# A helical minibinder against a bacterial amino-acid acetyltransferase

Target sequence: MEIRPATVNDLASIEALLHRCGLPVVGVSDHLQDFVVAMEGSTMCGCGGIERYGDAALLRSIAVAEHARDFGLGQRIVSRLVATCRSIQIRSLVLLTTTAEHYFTRHGFIRVARDQVPPLVLASSQFQGVCPGSAVSMVRVL

Starting binder, 64 residues: SEEKLREFMREARAIFYELKRRGYSSNEIYDYLIEEFKRNFDKKDEKYKEYFDRVDDMLFNLMQ

The two are predicted to dock like this:
């Protein structure tokens, strides 16, 4: 499986994968330049992306197709995105989660109150209502 | 071994679904199954990190 930057031709497949995984598609097209896709031939096995907000980024849309889930692909996608963040000097990576706080804690994220989230990230659609109010905010310093 | 890992993952997936059905939170199930992995696999095995990463990723996908 190959992980590569997304192109405009990948958008429909990314949105279909996110829909199948129950994840929001709002904002994907606006940030597509910072998405990656995992491919096996012509079949999309996974995706993930960031939204840039100054020296912070919002991690979003990590999805792995059901047939590809037993191979550690999600971690590989996140690692690729962290490397991208470091290469463009992003200093903190932010996410919202309702179900996976302990998973992300093991991966270097710390739960924070909303007033501790980098302010520009609060303008994202995820923070402005797309994610449920029960989602916890987490930050990883890079 | 790969066979041991695949058996562990199959059983862990079944346990995840059953505990979720009984009302346990995803975080509680995650913590439990990560501890089960640690009891079943030797940290000194050169494959340990690879196996951990695959189990960890499987659990993340189940929690979504």
């Amino acid at each position: 499986m190959e992980i590569r930057p997304a192109t405009v031709n990948d958008l429909a497949s990314i949105e279909a994968l996110l829909h199948r995984c129950g994840l929001p598609v709002v904002g994907v097209s606006d940030h597509l330049q910072d998405f990656v896709v995992a491919m096996e031939g012509s079949t999309m096995c996974g995706c993930g992306g960031i939204e840039r907000y100054g020296d912070a980024a919002l991690l979003r849309s990590i999805a792995v197709a059901e047939h590809a889930r037993d191979f550690g692909l999600g971690q590989r996608i996140v690692s690729r995105l962290v490397a991208t963040c470091r290469s463009i000097q992003i200093r903190s990576l932010v996410l919202l989660t309702t179900t996976a706080e302990h998973y992300f804690t093991r991966h270097g994220f710390i739960r924070v109150a909303r007033d501790q989230v980098p302010p520009l990230v609060l303008a994202s659609s995820q923070f402005q209502g797309v994610c449920p109010g029960s989602a916890v905010s987490m930050v990883r310093v890079l | 071994s790969e066979e041991k890992l695949r058996e562990f993952m199959r059983e862990a997936r079944a346990i995840f679904y059953e505990l979720k059905r009984r009302g346990y939170s995803s975080n509680e199930i995650y913590d439990y199954l990560i501890e089960e992995f640690k009891r079943n696999f030797d940290k000194k095995d050169e494959k340990y990190k690879e196996y951990f990463d695959r189990v960890d990723d499987m659990l993340f996908n189940l929690m979504q």

The site on the target has two sides. On one, a loop carrying I62, V64 and R69 through G72 leads into a helix that begins with L73, G74 and Q75. On the other, T99 and A100 lead into a helix presenting H102, Y103, F104, R106 and H107. The binder's third helix spans both sides, its second lies against target H102 and R106, and its first reaches target D70.

All structures here are predictions, and designs are ranked by a computational score, not by experiment. Each trial edits the best binder so far and is compared with it. In the close-ups, old side chains are gray, new ones orange and target residues blue.

## Around the target's histidines and R106

Trial 1 combined D31H, D56H and M63I. Binder D31 had hydrogen-bonded to target H102, while D56 hydrogen-bonded to target H107 and rested on Y103. Binder M63 lay against target T99, A100 and Y103, with a backbone hydrogen bond to T99. The variant had no confident pose and ranked far worse. Replacing carboxylates with bulkier rings may have spoiled the pairing with the target's histidines, but the branched isoleucine could also be responsible.

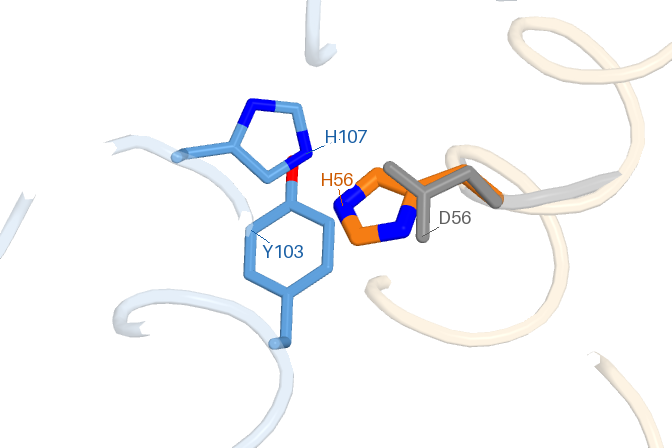
Binder D56H beside target Y103 and H107, with the variant laid onto the earlier design's pose. The close-ups each come from a single predicted structure, whose polar contacts are dashed; only those that persist from model to model count as bonds in the text.

Trial 2 made the single change S26A in helix 2, where serine packed against target T99. Alanine, which lacks the hydroxyl, barely reached that threonine, and the design ranked worse. The slighter contact is a plausible cause, though it may depend on how the rest of this particular binder sits.

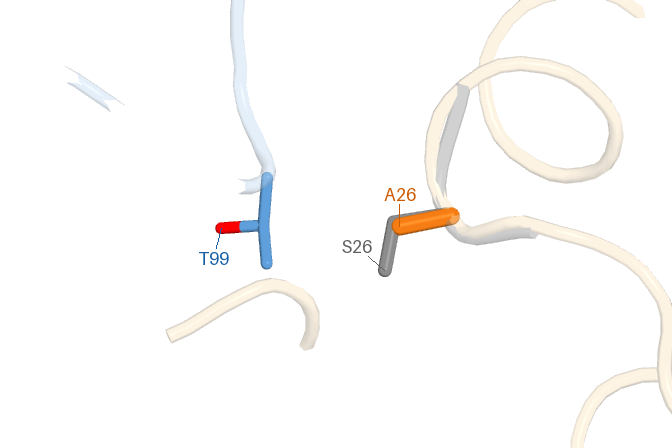
Binder S26A next to target T99.

Trial 3 reversed a charge in helix 2 with K38E. The lysine had been close to target R106, placing positive charges side by side. Glutamate formed a salt bridge with that arginine. Elsewhere, contacts around target D70 and G72 rearranged, and binder S26 eased away from target T99. The design ranked better and became the running best, most likely because a repulsion had given way to an attraction.

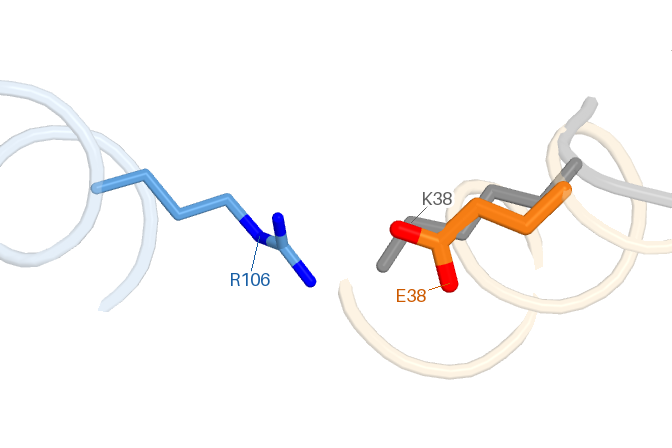
Binder K38E and target R106.

Trial 4 brought together D31Q, E38F and F60Y. Binder D31 and E38 had paired with target H102 and R106 respectively, and binder F60 sat among target A100, Y103 and F104. No confident pose emerged, and the variant ranked far worse. It removes negative charge facing the target helix and brings a hydroxyl to a largely nonpolar pocket. Either could be costly, and this trial cannot separate them.

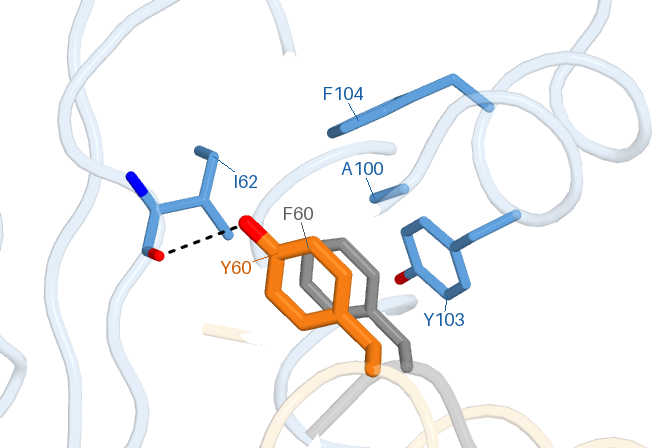
Binder F60Y with target I62, A100, Y103 and F104.

## Helix 1 and the contacts along the target's loops

Trial 5 changed helix 1 with Y17K, L19M and R22Q. None of the old residues had a steady contact with the target, and neither did their replacements, although binder M9 now touched target D70 and binder F60 reached target I62. The design ranked about the same and was not kept. These positions probably tolerate the changes because they lie outside the contact surface.

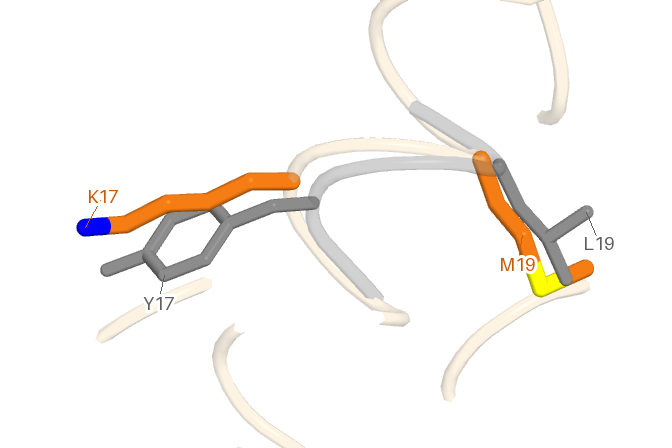
Binder Y17K and L19M, with no target residue near enough to draw.

Trial 6 combined N27F, F52Q and D57V. Binder N27 had hydrogen-bonded to the backbone of target E101 and H102, and binder D57 to the backbone of target G72, L73 and G74. Binder F52 only grazed target R106. The variant lacked a confident pose and ranked far worse. Phenylalanine and valine side chains cannot replace those hydrogen bonds, which is a likely explanation, although no single edit can be blamed.

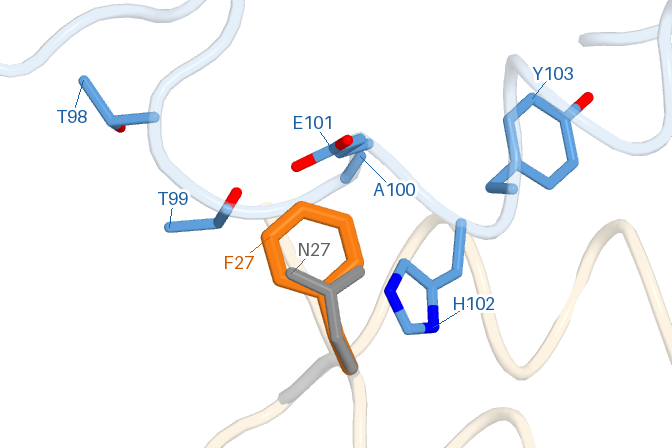
Binder N27F laid onto the earlier design's pose, with target T98 through Y103.

Trial 7 made L19M, S26A and N61L. Beforehand, binder L19 had no steady contact, S26 barely touched target T99, and binder N61 leaned on target R69. Afterward, M19 remained out of contact, A26 packed on target T99, and binder L61 reached target V64 as well as R69. Binder M9 and R54 also regained their contacts with target D70, among other small shifts. The design ranked better and took the lead.

Leucine plausibly suits the nonpolar surface offered by a valine and the hydrocarbon stem of an arginine. It was never tested alone, however, so the credit belongs to the combination. Notice that S26A, which lowered the rank by itself, was carried along.

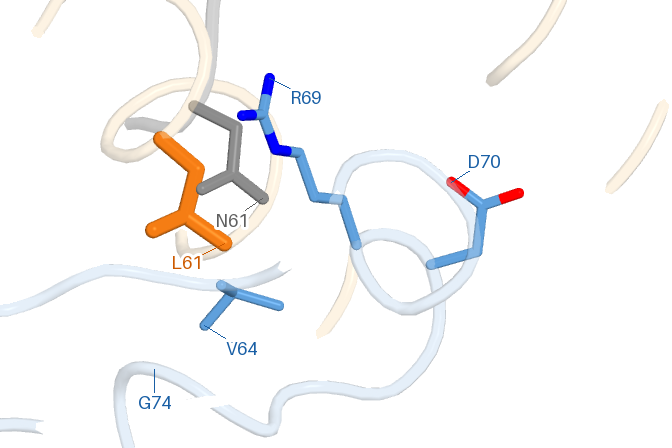
Binder N61L with target V64, R69, D70 and G74.

Trial 8 shortened a helix 3 side chain with R54A. The arginine had hydrogen-bonded to the backbone of target D70 and lain against F71. Alanine made no steady contact, and binder M9 also came away from target D70. The design ranked far worse. Arginine offers both a long packing surface and a hydrogen-bond donor at its tip, and that reach appears to hold the binder against this loop.

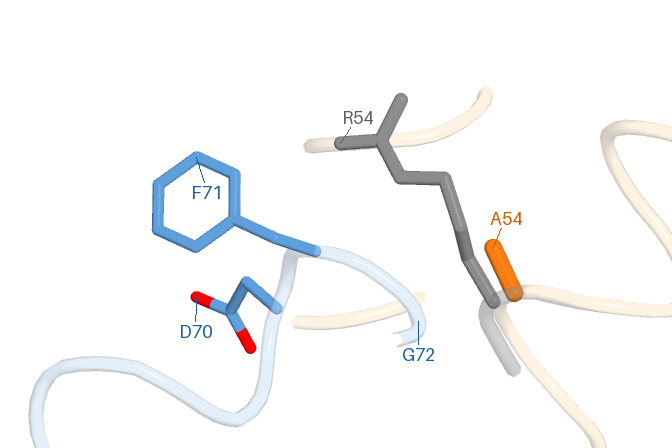
Binder R54A beside target D70, F71 and G72.

## The T99 edge and the aromatic pocket

Trial 9 tested A26Q, where alanine rested against target T99. Glutamine kept that contact, but binder F60 lost its packing on target A100, and binder M63 lost its packing on target T99. The design ranked worse. A longer side chain at this edge may nudge the end of helix 3 away from the target.

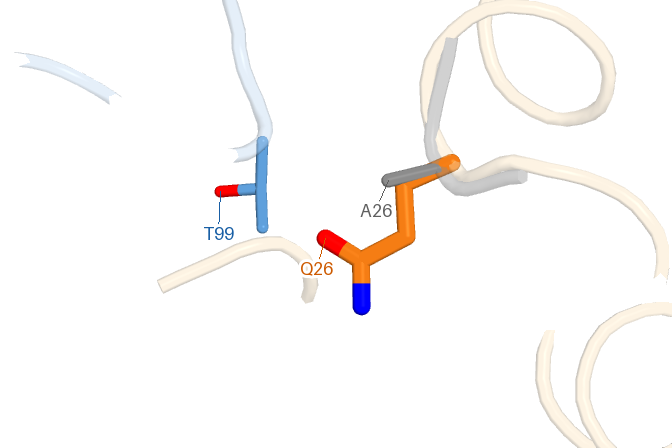
Binder A26Q next to target T99.

Trial 10 combined Y30L, D53Y and F60V. Binder Y30 had covered target H102, Y103 and R106, binder D53 touched target Q75, and binder F60 nestled among target I62, A100, Y103 and F104. In the variant, L30 only brushed target Y103 and R106, V60 kept just target A100 and Y103, and Y53 reached target Q75 and H107. Nearby contacts rearranged, with binder D56 and M63 losing their hydrogen bonds. The design ranked far worse. The smaller side chains probably cannot fill the space left by the rings at 30 and 60, though the individual effects are unresolved.

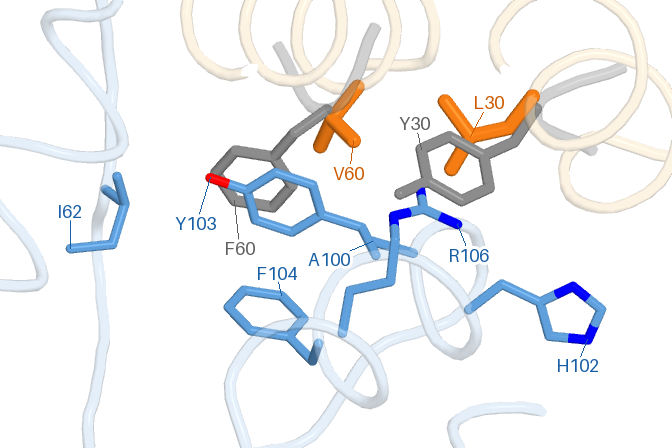
Binder F60V and Y30L with target I62, A100, H102, Y103, F104 and R106.

Trial 11 made Y17K and M19L in helix 1 and K43P in a binder loop. None of these positions touched the target steadily before or after, although binder M63 stopped packing on target T99. The ranking was about the same, as might be expected for edits away from the interface, and the running best stood. Evidently that M63 contact can disappear without lowering the rank.

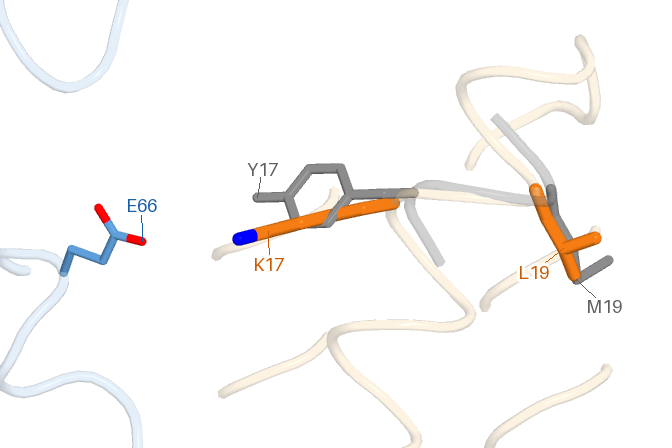
Binder Y17K and M19L, with target E66.

Trial 12 replaced the alanine packed against target T99 through A26I. Isoleucine packed there too, while binder M63 lost its own packing on that threonine. The design ranked worse. Since the same loss was tolerated in trial 11, the contacts alone do not explain this. Together with the glutamine result, it suggests that position 26 has little room for bulk, whether polar or nonpolar.

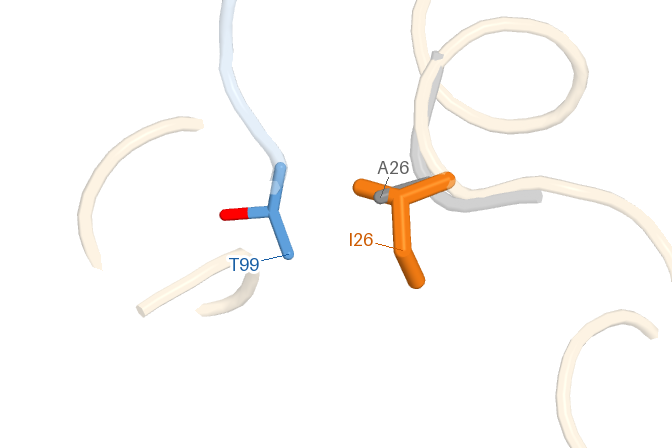
Binder A26I next to target T99.

Trial 13 combined I34Q, R54H and Q64W. Binder I34 had barely met target R106, binder R54 held target D70 and F71, and the binder's terminal Q64 hydrogen-bonded to the backbone of target I62. The variant gave no confident pose and ranked far worse. Histidine lacks arginine's reach, so the result is consistent with R54A, but the large tryptophan or the change at 34 may also contribute.

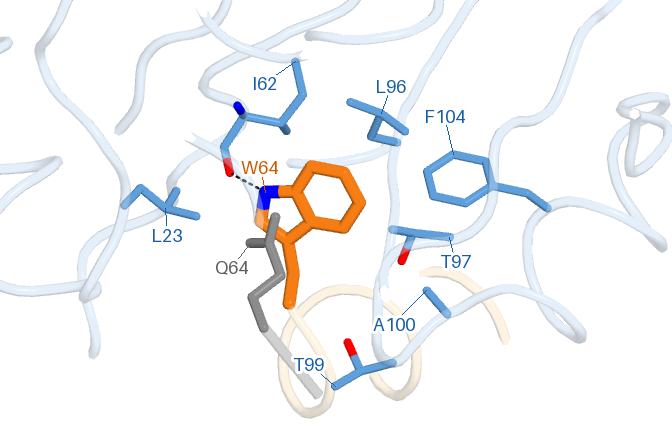
Binder Q64W with target L23, I62, L96, T97, T99, A100 and F104.

## The helix face carrying H102 and R106

Trial 14 made F52I in helix 3, at a phenylalanine that barely touched target R106. Isoleucine was just as peripheral, and binder M63 lost its packing on target T99. The design ranked worse, which these contacts do not readily explain. One possibility is that the ring supports the binder's own fold better than a beta-branched side chain does.

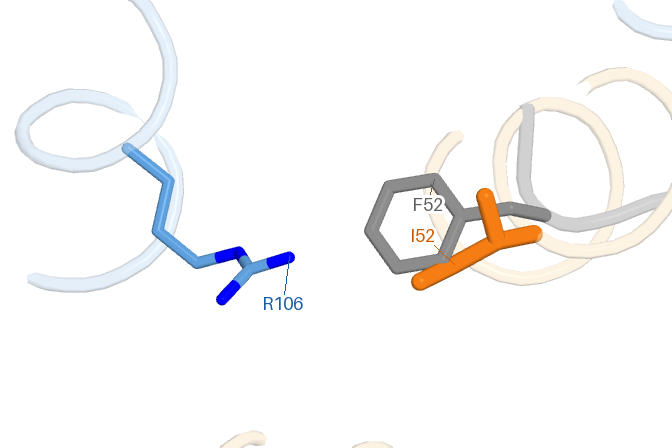
Binder F52I near target R106.

Trial 15 tested D31L, replacing the helix 2 aspartate that packed on and hydrogen-bonded to target H102. Leucine made no steady contact. Binder N27 also let go of target H102 and binder Y30 left target Y103, while binder D56 and D57 found new contacts with target R106 and Y103 respectively. The design ranked far worse. Leucine resembles aspartate in shape but cannot accept a side-chain hydrogen bond, so the polar pairing probably helps seat this whole stretch of helix 2.

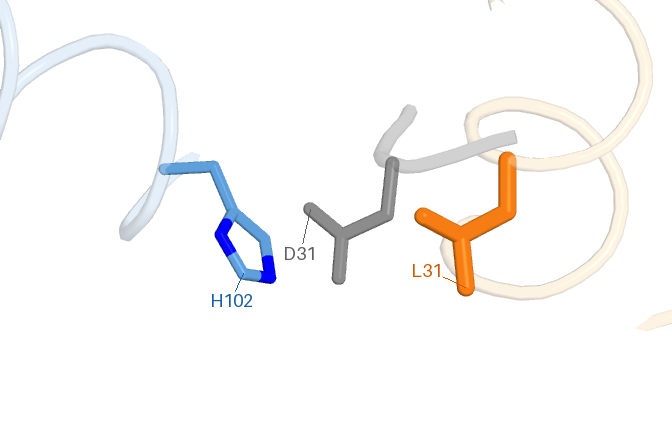
Binder D31L and target H102.

## The helix end from G72 to Q75

Trial 16 lengthened a side chain by one carbon with D57E. The aspartate had packed on target G72, G74 and Q75 and hydrogen-bonded to the backbone of L73, G74 and Q75. Glutamate kept those hydrogen bonds, gave up the packing on Q75, and both touched and hydrogen-bonded to target Y103. Meanwhile, binder M63 lost its contact with that tyrosine. The design ranked far worse.

The first turn of a helix exposes backbone NH groups that suit a carboxylate. Either acid can reach them, but accommodating the longer one may disturb neighboring packing. Even a conservative substitution can be a large change where the geometry is tight.

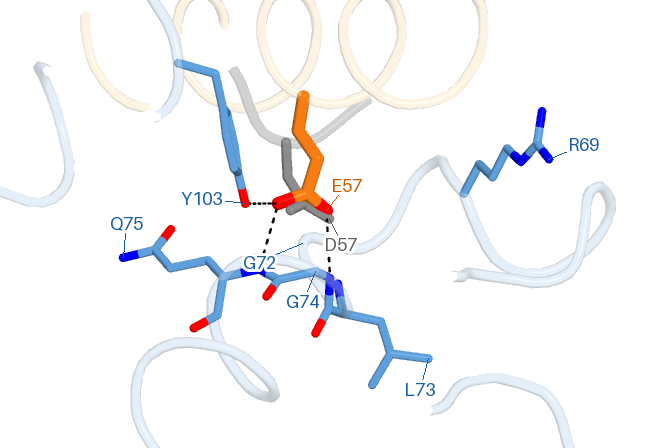
Binder D57E with target R69, G72, L73, G74, Q75 and Y103.

Trial 17 made D53L, one helical turn from binder D57, where aspartate rested against target Q75. Leucine kept that contact and added one with target G72. The design ranked about the same and was not adopted. This position probably lies on the rim, where neither the charge nor a little extra packing matters much.

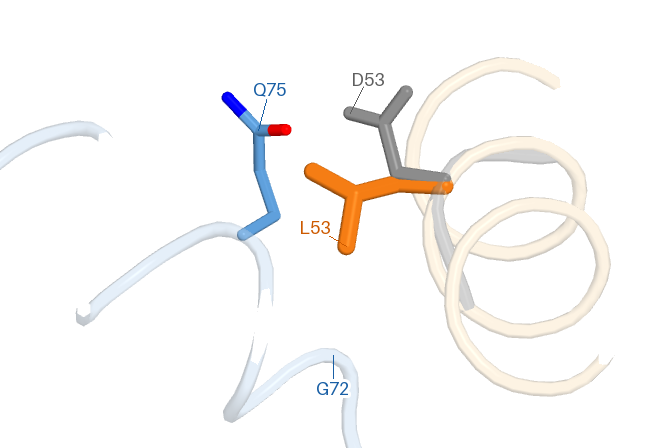
Binder D53L beside target G72 and Q75.

Trial 18 replaced the same aspartate through D53S. Its packing on target Q75 gave way to a hydrogen bond from serine to that residue. Again the ranking was about the same, leaving the running best in place. A hydrogen bond at an exposed edge may add little because water can satisfy the same groups.

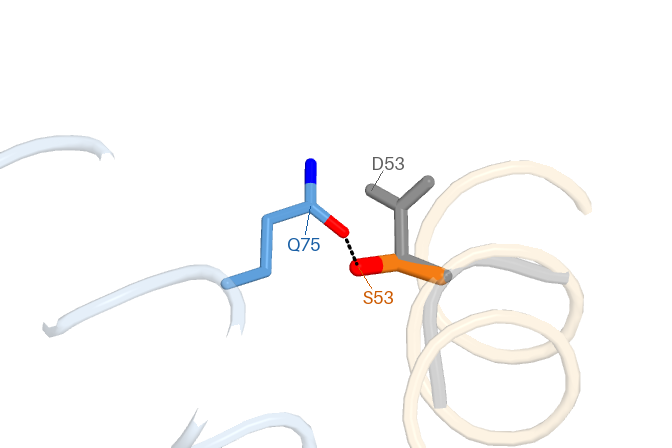
Binder D53S and target Q75.

Trial 19 combined M9I, A26H and D57H. Binder M9 had touched target D70, binder A26 sat against target T99, and binder D57 capped the target helix beginning at L73. There was no confident pose, and the variant ranked far worse. Removing the capping carboxylate and enlarging residue 26 both fit the sensitivities seen earlier, but their effects cannot be separated from each other or from M9I.

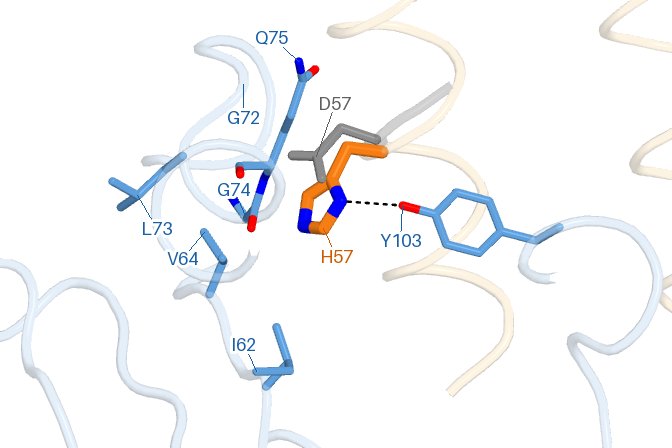
Binder D57H with target I62, V64, G72, L73, G74, Q75 and Y103.

## The whole interface

The best design overall came from trial 7. It differs from the start by L19M, S26A, K38E and N61L, ranks far better, and has a confidently predicted interface.

Its sequence is: SEEKLREFMREARAIFYEMKRRGYSANEIYDYLIEEFERNFDKKDEKYKEYFDRVDDMLFLLMQ

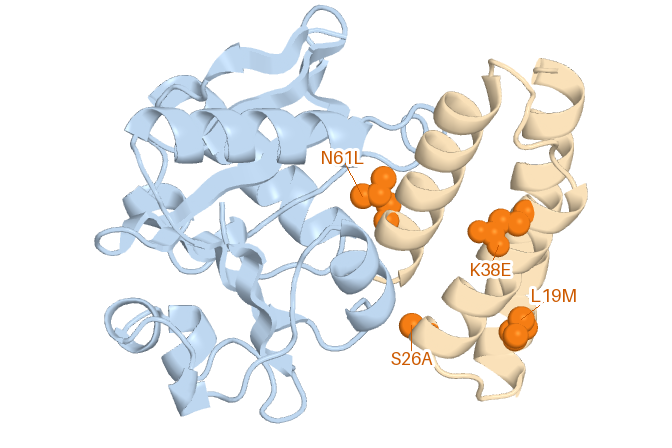
The final complex, with the target pale blue, the binder pale orange, and side chains that differ from the start as orange spheres.

The predictions favor precisely placed polar side chains around an aromatic center. Single substitutions make the clearest case for binder D31 against target H102, binder R54 along target D70 and F71, and binder D57 at the start of the target's L73 helix, where even glutamate ranked far worse. Binder Y30 and F60 supply the aromatic packing around target Y103, and binder N27 and D56 add hydrogen bonds, although these were only changed in combinations.

Around that center, the predictions prefer glutamate to lysine at binder position 38. Its salt bridge with target R106 is not among the final design's steady contacts, so removing the repulsion may be what matters most. Leucine at 61 fits against target V64 and R69, and position 26 favors a small residue beside target T99. Binder positions 17, 19, 22, 43 and 53 tolerated the replacements tried.

The changes to avoid are a positive charge facing target R106, extra bulk at 26, smaller side chains in place of the rings at 30, 52 and 60, and replacements that alter the reach or hydrogen bonding of binder D31, R54 and D57.